Q: What surface of this Vibrionaceae short-chain dehydrogenase does the nanobody cover?

Target: MKILIIGASKGLGFYLSHHFQDAEVYTISRIKIDSEGINAYQVDVSPDKNPDYSFLHGVKFDLIVYLASLWGESAQLKTSELVNFLNVGPIGYLNVINELIDMGSVNEKCKIVSIGSTAEISESRQYPAFKISKKLLNEISKNLQSIHKNLNFTHFTMGGIGEGRIENSSVAQIINNIISLDENTVVSHITLKSNDDV

Starting nanobody: QVKLQESGGGLVQPGESLTLSCAVSVRNLDEYLLGWYRQAPGKQREMVASILLGTYRKYLDSVKGRFTVSRDNTKNTVKLQMNSLKPEDTAIYYCNAIGFGLSGEEHYWGQGTQVTVSS

Predicted starting complex, target first:
């Protein structure tokens, strides 16, 4: 099984990259990870950086997980701020998925996972650029599924991860379950919360 | 609350061995990048060894082949086996845990344990 983790240099992405020990793991991040047995590449996914994905030519993925995202307060919702969030998140996602499909680098029924946030459904006004970027990411996932009926798109709307909150291993377990489903079953969306979020 | 407590430091002769141990108060060690850092007098703190899950390990070049990091999930401990110790290994050694968030990380530190290798 061949797996691509995008946004792999830290956080959940780094954890997931080391979780799939029996798979051929490829990673993309702005800071290249130095891990034995992982095919790591340094790429900034923002479309305005003109990313080159040609190094993935001839590789066909069974799972793609997109975690690249900015984070930060944006209560004033400045234009350049929002543009940066959109470029790294939803537009970067659309761009890399289109490139991989165009190169034939996805297998039939490839599982494509986008990682969102409960900010999508929150009333908080402190993080509007993050919230907008994650809402758009979800909408792009839905539209890509409609266009590519031969692929399986899943969007996670996820609460906080950490001690006493959602465990990284719980996210990995759900992804394993999605991989194990029969090819006729699509999980389109999962909302995942800790006890502190309900 | 994540808490880390080191033990096993001391004074040794060059060429001798020490084992450092760190008790980590977490629900699941697998959720953390665990490791050891050291700080010699007048120097900046540097990563010595780190471990994630059962397979990811990284070492400072000057300790490769001499130091081994390991963990025990049943005891919630992380260990650093230090062999062939040299005077330049003299430092305060800190246990470290990095918790993974969605896009960020949290660092947790122990109080440190002194390792002194006589010259």
């Amino acid at each position: 099984m061949k797996i691509l983790i995008i946004g792999a240099s830290k956080g959940l992405g780094f954890y997931l990259s080391h979780h799939f020990q029996d798979a051929e793991v490829y990673t993309i991040s702005r800071i290249k990870i130095d891990s034995e047995g992982i095919n790591a590449y340094q790429v900034d996914v923002s479309p305005d950086k003109n990313p080159d994905y040609s190094f993935l030519h001839g590789v066909k993925f069974d799972l793609i997980v997109y975690l690249a995202s900015l984070w930060g307060e944006s209560a004033q919702l400045k234009t350049s701020e929002l543009v940066n969030f959109l470029n790294v998140g939803p537009i970067g996602y659309l761009n890399v998925i289109n490139e991989l499909i165009d190169m034939g680098s996805v297998n039939e029924k490839c599982k494509i996972v986008s990682i969102g946030s409960t900010a999508e459904i929150s009333e908080s006004r402190q993080y509007p650029a993050f919230k907008i970027s994650k809402k758009l990411l979800n909408e792009i996932s839905k539209n890509l599924q409609s266009i590519h009926k031969n692929l399986n798109f899943t969007h996670f709307t996820m609460g906080g991860i950490g001690e006493g909150r959602i465990e990284n291993s719980s996210v990995a377990q759900i992804i394993n379950n999605i991989i194990s489903l029969d090819e006729n079953t699509v999980v389109s969306h999962i909302t995942l919360k800790s006890n502190d979020d309900v | 609350q994540v808490k880390l407590q080191e033990s096993g430091g001391g004074l040794v002769q060059p060429g001798e061995s020490l084992t450092l141990s760190c008790a980590v108060s977490v629900r699941n060690l697998d959720e953390y990048l665990l490791g050891w850092y050291r700080q010699a007098p007048g120097k900046q703190r540097e990563m010595v060894a780190s471990i994630l899950l059962g397979t990811y390990r990284k070492y400072l070049d000057s300790v490769k082949g001499r130091f081994t990091v390991s963990r025990d999930n049943t005891k919630n401990t992380v260990k650093l086996q230090m062999n062939s110790l040299k005077p330049e290994d003299t430092a305060i050694y800190y246990c470290n845990a990095i918790g993974f968030g969605l896009s960020g990380e949290e660092h947790y530190w122990g109080q440190g344990t002194q390792v002194t290798v006589s010259s």

A: It covers the target helix bearing F14, Y15 and H18, loops around G11 and D34, and the stretch from I161 to S169. Numbering is sequential along each chain, not an antibody scheme. Structures are modelled, and every gain, loss or tie in binding is computed rather than measured.

Q: What does G101L do in the binder's CDR3?

A: G101 makes a backbone hydrogen bond with target L12. The mutant comes out ahead in the prediction and becomes the parent sequence. Leucine keeps that bond without adding contacts, so it may help by restricting a flexible loop.

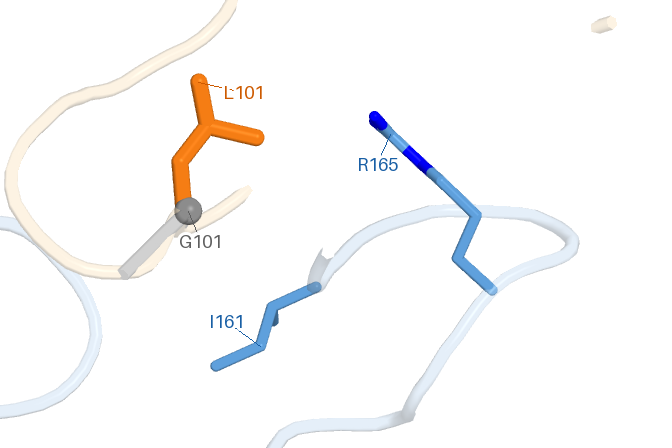
G101L near target I161 and R165, with the old side chain gray, the new orange and target residues blue. The close-ups each come from a single predicted structure, whose polar contacts are dashed; only those that persist from model to model count as bonds in the text.

Q: And E31H/Y56L?

A: E31, in CDR1, hydrogen-bonds to target N168 and S169 despite the like charge of nearby E167. Y56, in CDR2, rests against target F14, H18 and S35. The prediction puts this mutant far behind. No reliable binding arrangement emerges, leaving the cause unclear.

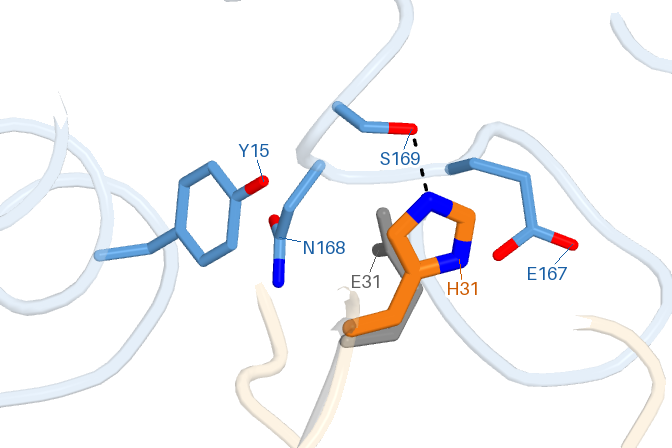
E31H with target Y15, E167, N168 and S169.

Q: What about S103Y/G104S in CDR3?

A: S103 only grazes target K10 and W71, and G104 grazes G11. The pair comes out ahead and joins the parent sequence. Y103 reaches target S69, W71 and F130 and hydrogen-bonds to K134, while S104 remains peripheral. The ring plausibly fills unused space, though neither mutation is tested alone.

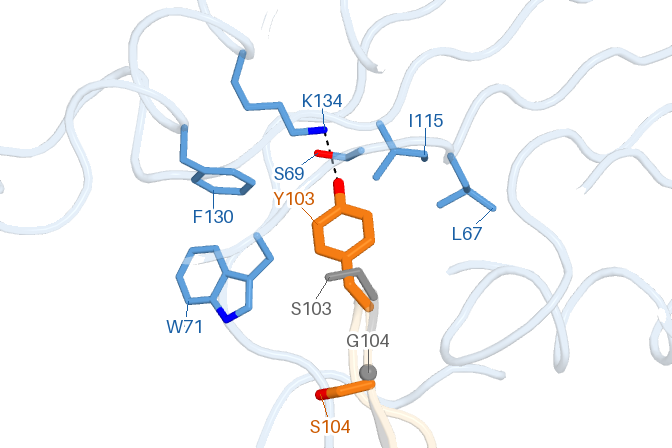
S103Y/G104S with target S69, W71, F130 and K134.

Q: How does L52F/S104Q/E105D/Y108W fare?

A: L52, in CDR2, touches target F14 and H18. In CDR3, S104 skims target G11, E105 meets K10 and G11's backbone, and Y108 has no lasting partner. This mutant moves ahead in the prediction, and all four mutations carry forward. F52 adds target Y15, while the others change little at the interface. Aromatic packing may contribute, but the credit cannot be divided.

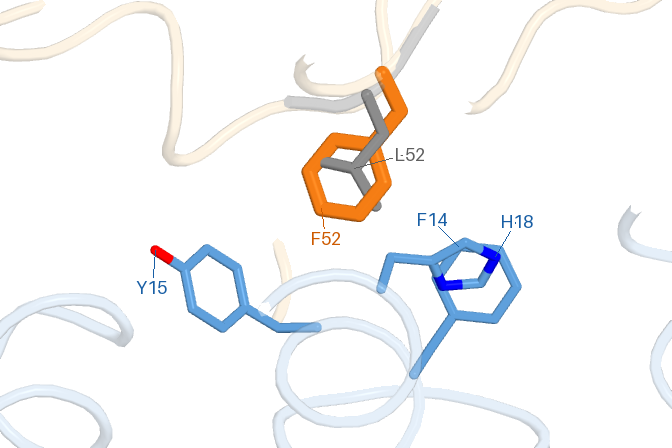
L52F with target F14, Y15 and H18.

Q: What happens with V26R/E31R/L53Y/L102K?

A: In CDR1, V26 touches target E163 and E31 bonds to N168 and S169. L53, in CDR2, meets target H18, and L102, in CDR3, lies against L12 and I161. The mutant falls far behind. The arginines form salt bridges with target E163 and E167, Y53 bonds to Y15 and H19, and K102 to the G116 and M158 backbones. These gains may not repay losing E31's bonds and placing a charge in nonpolar surroundings.

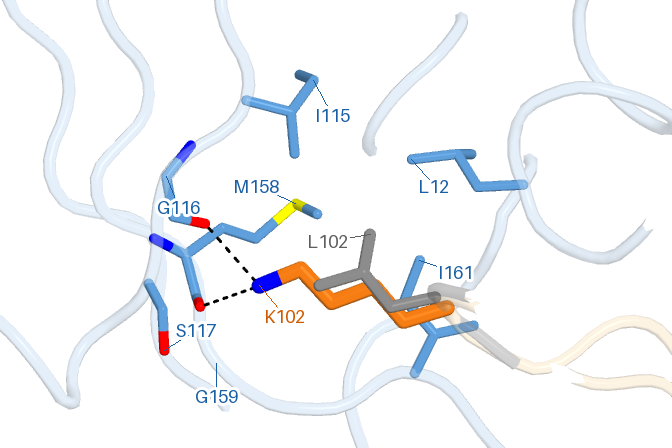
L102K with target L12, G116, M158 and I161.

Q: And R27K/F52Y?

A: R27, in CDR1, bonds through its backbone to target E163, and F52 contacts the helix. In the prediction, the pair trails by a wide margin. K27 disengages, Y52 trades target Y15 for a hydrogen bond to H19, and binder E31 loses its bonds to N168. Either mutation could be responsible.

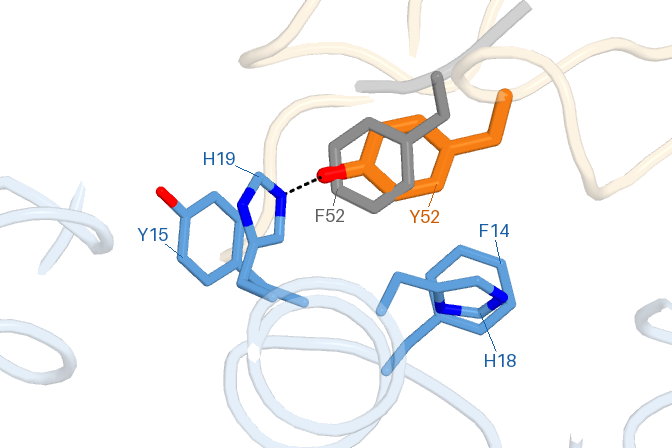
F52Y with target F14, Y15, H18 and H19.

Q: What does F100I do in CDR3?

A: F100 sits against target G11, F14 and Y15, its backbone bonded to N168. Isoleucine comes out far behind. It retains G11 and the bond but loses both aromatic partners, suggesting that the ring's reach and flat face matter.

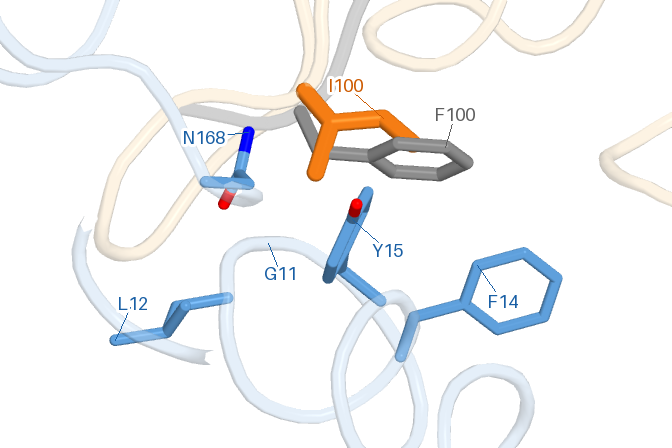
F100I with target G11, F14, Y15 and N168.

Q: How about D30F/F52V?

A: D30, in CDR1, brushes target Y15, while F52 spans F14, Y15 and H18. The prediction places this mutant behind. F30 gains nothing, and V52 keeps only H18, probably being too short to cover the helix.

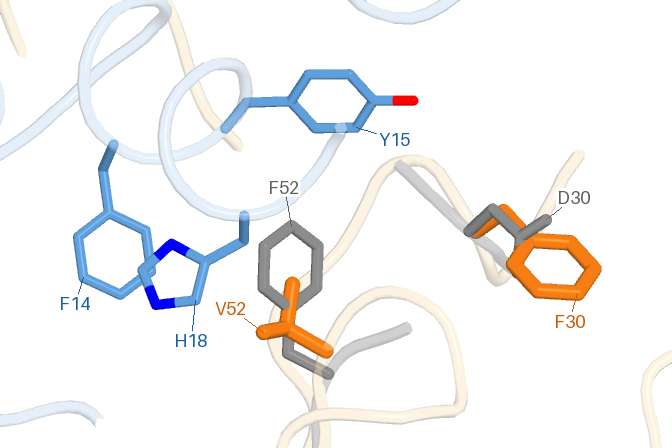
D30F/F52V with target F14, Y15 and H18.

Q: And N28H/L101N?

A: N28, in CDR1, lightly touches target E167 and S169, and L101 bonds to L12's backbone. The mutant comes out about level and is not adopted. H28 gains a hydrogen bond to target E167, and N101 preserves the backbone bond, so leucine seems dispensable.

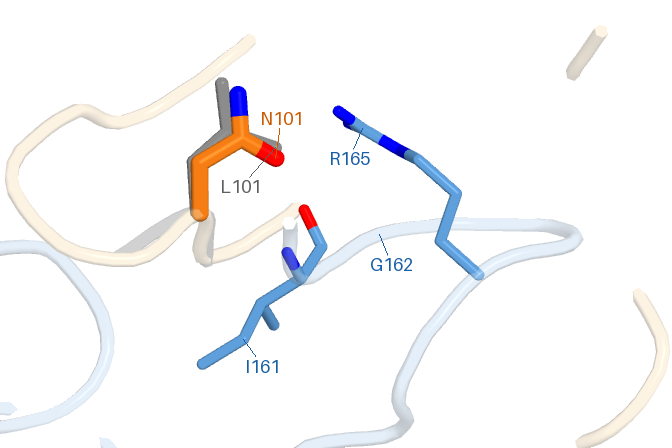
L101N with target I161, G162 and R165.

Q: What of F100V?

A: It replaces the ring lying against target G11, F14 and Y15, and lands far behind in the prediction. Like isoleucine, valine keeps G11 and the N168 bond but misses both aromatics. Being hydrophobic is apparently not enough here.

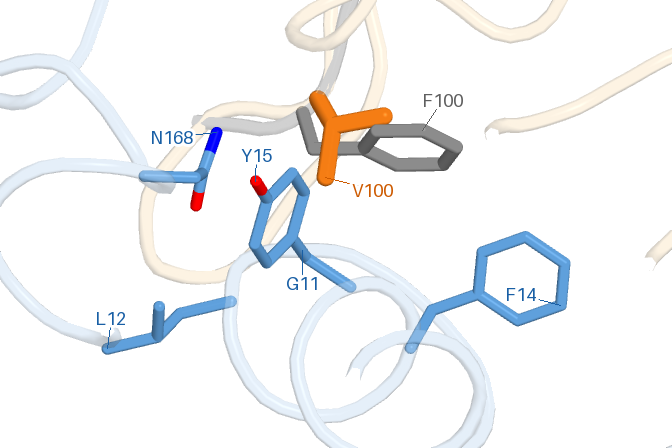
F100V with target G11, F14, Y15 and N168.

Q: How does E31K/K58W/F100Q/L102W do?

A: K58, in CDR2, forms a salt bridge with target D34. E31 holds target N168 and S169, F100 the helix, and L102 L12 and I161. This mutant finishes far behind, without a dependable modelled complex. Disturbing so many contacts together may be too much.

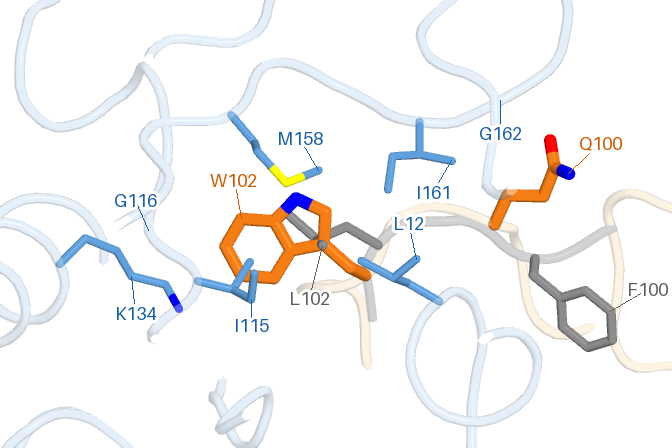
F100Q/L102W with target L12, I115, M158 and I161.

Q: And Y56L/L101M?

A: Y56 meets target F14, H18 and S35, and L101 bonds to L12. The prediction is roughly a tie, so the parent sequence stays. L56 touches target H18 and Q21, and M101 keeps the backbone bond. That casts suspicion on E31H in the earlier E31H/Y56L mutant, although its parent sequence differed.

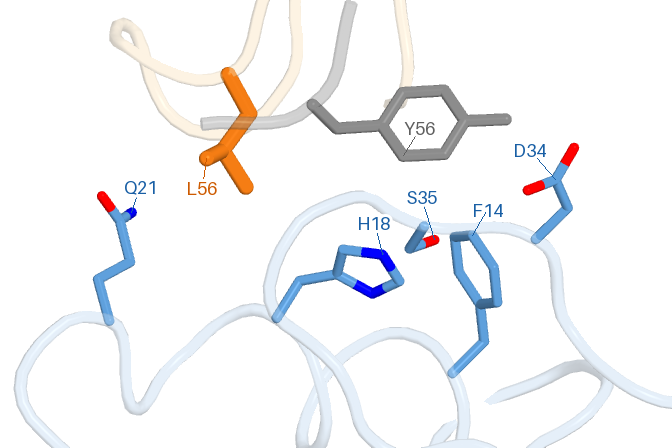
Y56L with target F14, H18, Q21 and S35.

Q: What about Y56R alone?

A: It removes the same ring from target F14, H18 and S35, and comes out about even, so it is not kept. R56 leans on target H18 and bonds to the H18 and E36 backbones, while binder K58 loses its salt bridge. This region appears to allow alternative contacts.

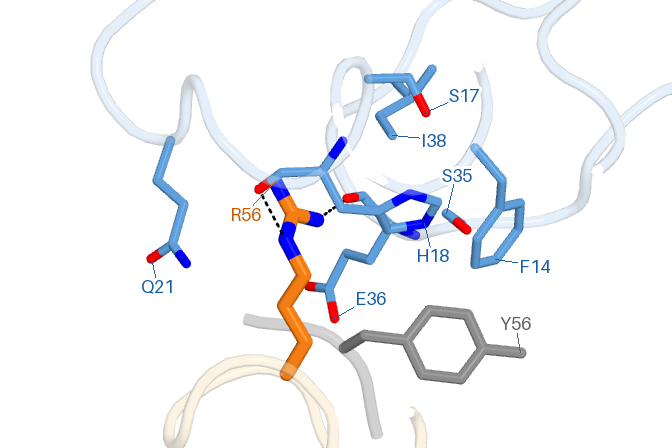
Y56R with target F14, H18, S35 and E36.

Q: And L33R/Y103F?

A: L33, in CDR1, touches target F14. Y103 contacts target S69 and F130 and bonds to K134. Predicted binding is essentially unchanged, and so is the parent sequence. R33 still meets F14, while F103 loses the hydrogen bond but adds target L67 and I115. The ring probably matters more than the hydroxyl.

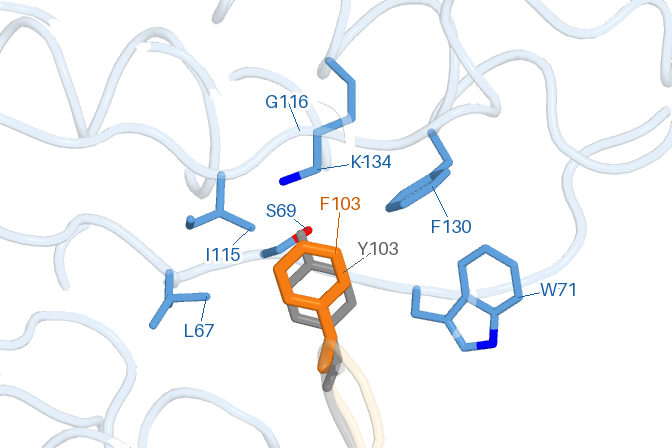
Y103F with target L67, S69, I115, F130 and K134.

Q: What does R27K/L101P do?

A: The backbones of R27 and L101 bond to target E163 and L12, respectively. This mutant comes out behind. Both bonds survive, so the contacts do not explain the loss.

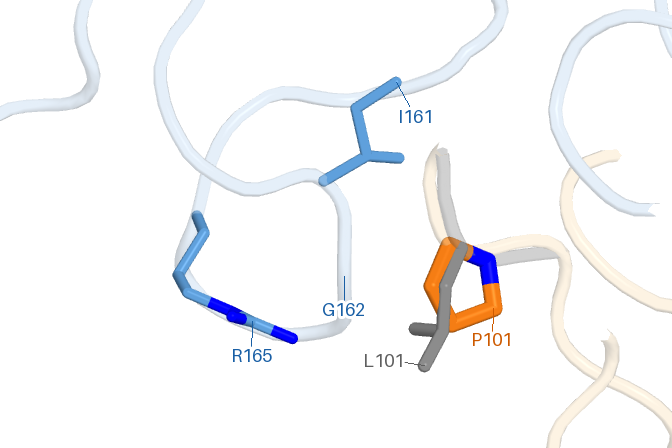
L101P with target I161, G162 and R165.

Q: And R27Y/L33M/F52Y/L101E?

A: R27 bonds to target E163, L33 touches F14, F52 covers the helix, and L101 bonds to L12. The prediction leaves this mutant far behind. It has no trustworthy placement on the target, and no single mutation can be blamed.

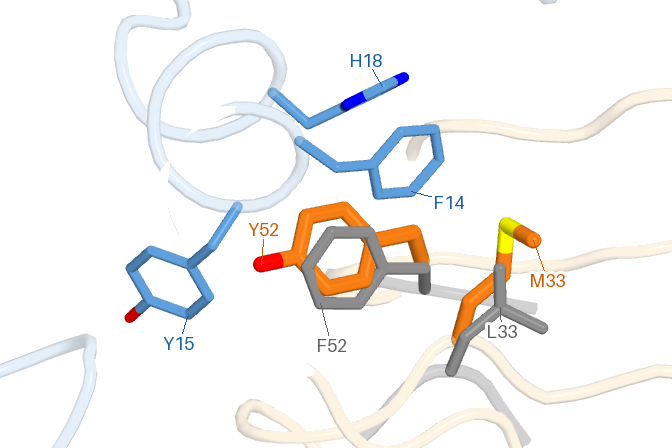
L33M/F52Y with target F14, Y15 and H18.

Q: Which design is best overall?

A: The one carrying L52F/G101L/S103Y/G104Q/E105D/Y108W. It comes out far ahead of the start in the prediction, with a confidently modelled interface.

Final nanobody: QVKLQESGGGLVQPGESLTLSCAVSVRNLDEYLLGWYRQAPGKQREMVASIFLGTYRKYLDSVKGRFTVSRDNTKNTVKLQMNSLKPEDTAIYYCNAIGFLLYQDEHWWGQGTQVTVSS

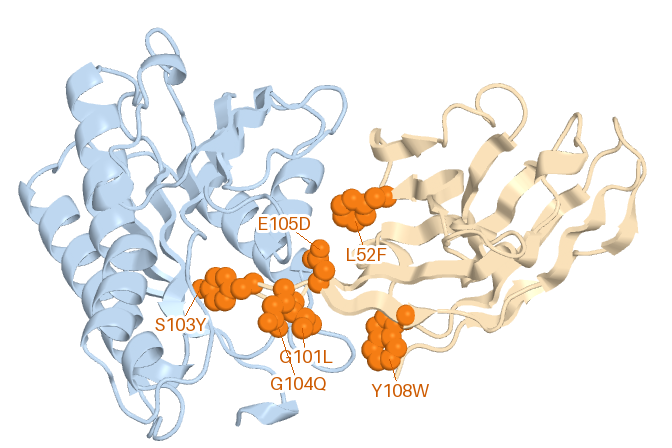
The final complex, with the target pale blue, the binder pale orange and side chains differing from the start as orange spheres.

Q: What does this target want from a binder?

A: The predictions favor aromatic rings against the target's F14, Y15 and H18 helix, most clearly phenylalanine at binder position 100 and probably at 52. They also favor a ring at binder 103 reaching target F130, and leucine over glycine at 101, where asparagine or methionine also seems acceptable. Binder position 56 is permissive.

Binder E31, bonded to target N168 and S169, R27 beside E163, and nonpolar L102 against L12 and I161 look worth keeping, although they change only in losing combinations. The predictions argue against small branched side chains at binder 100 and, less conclusively, against valine or tyrosine at 52 and positive charge at 31.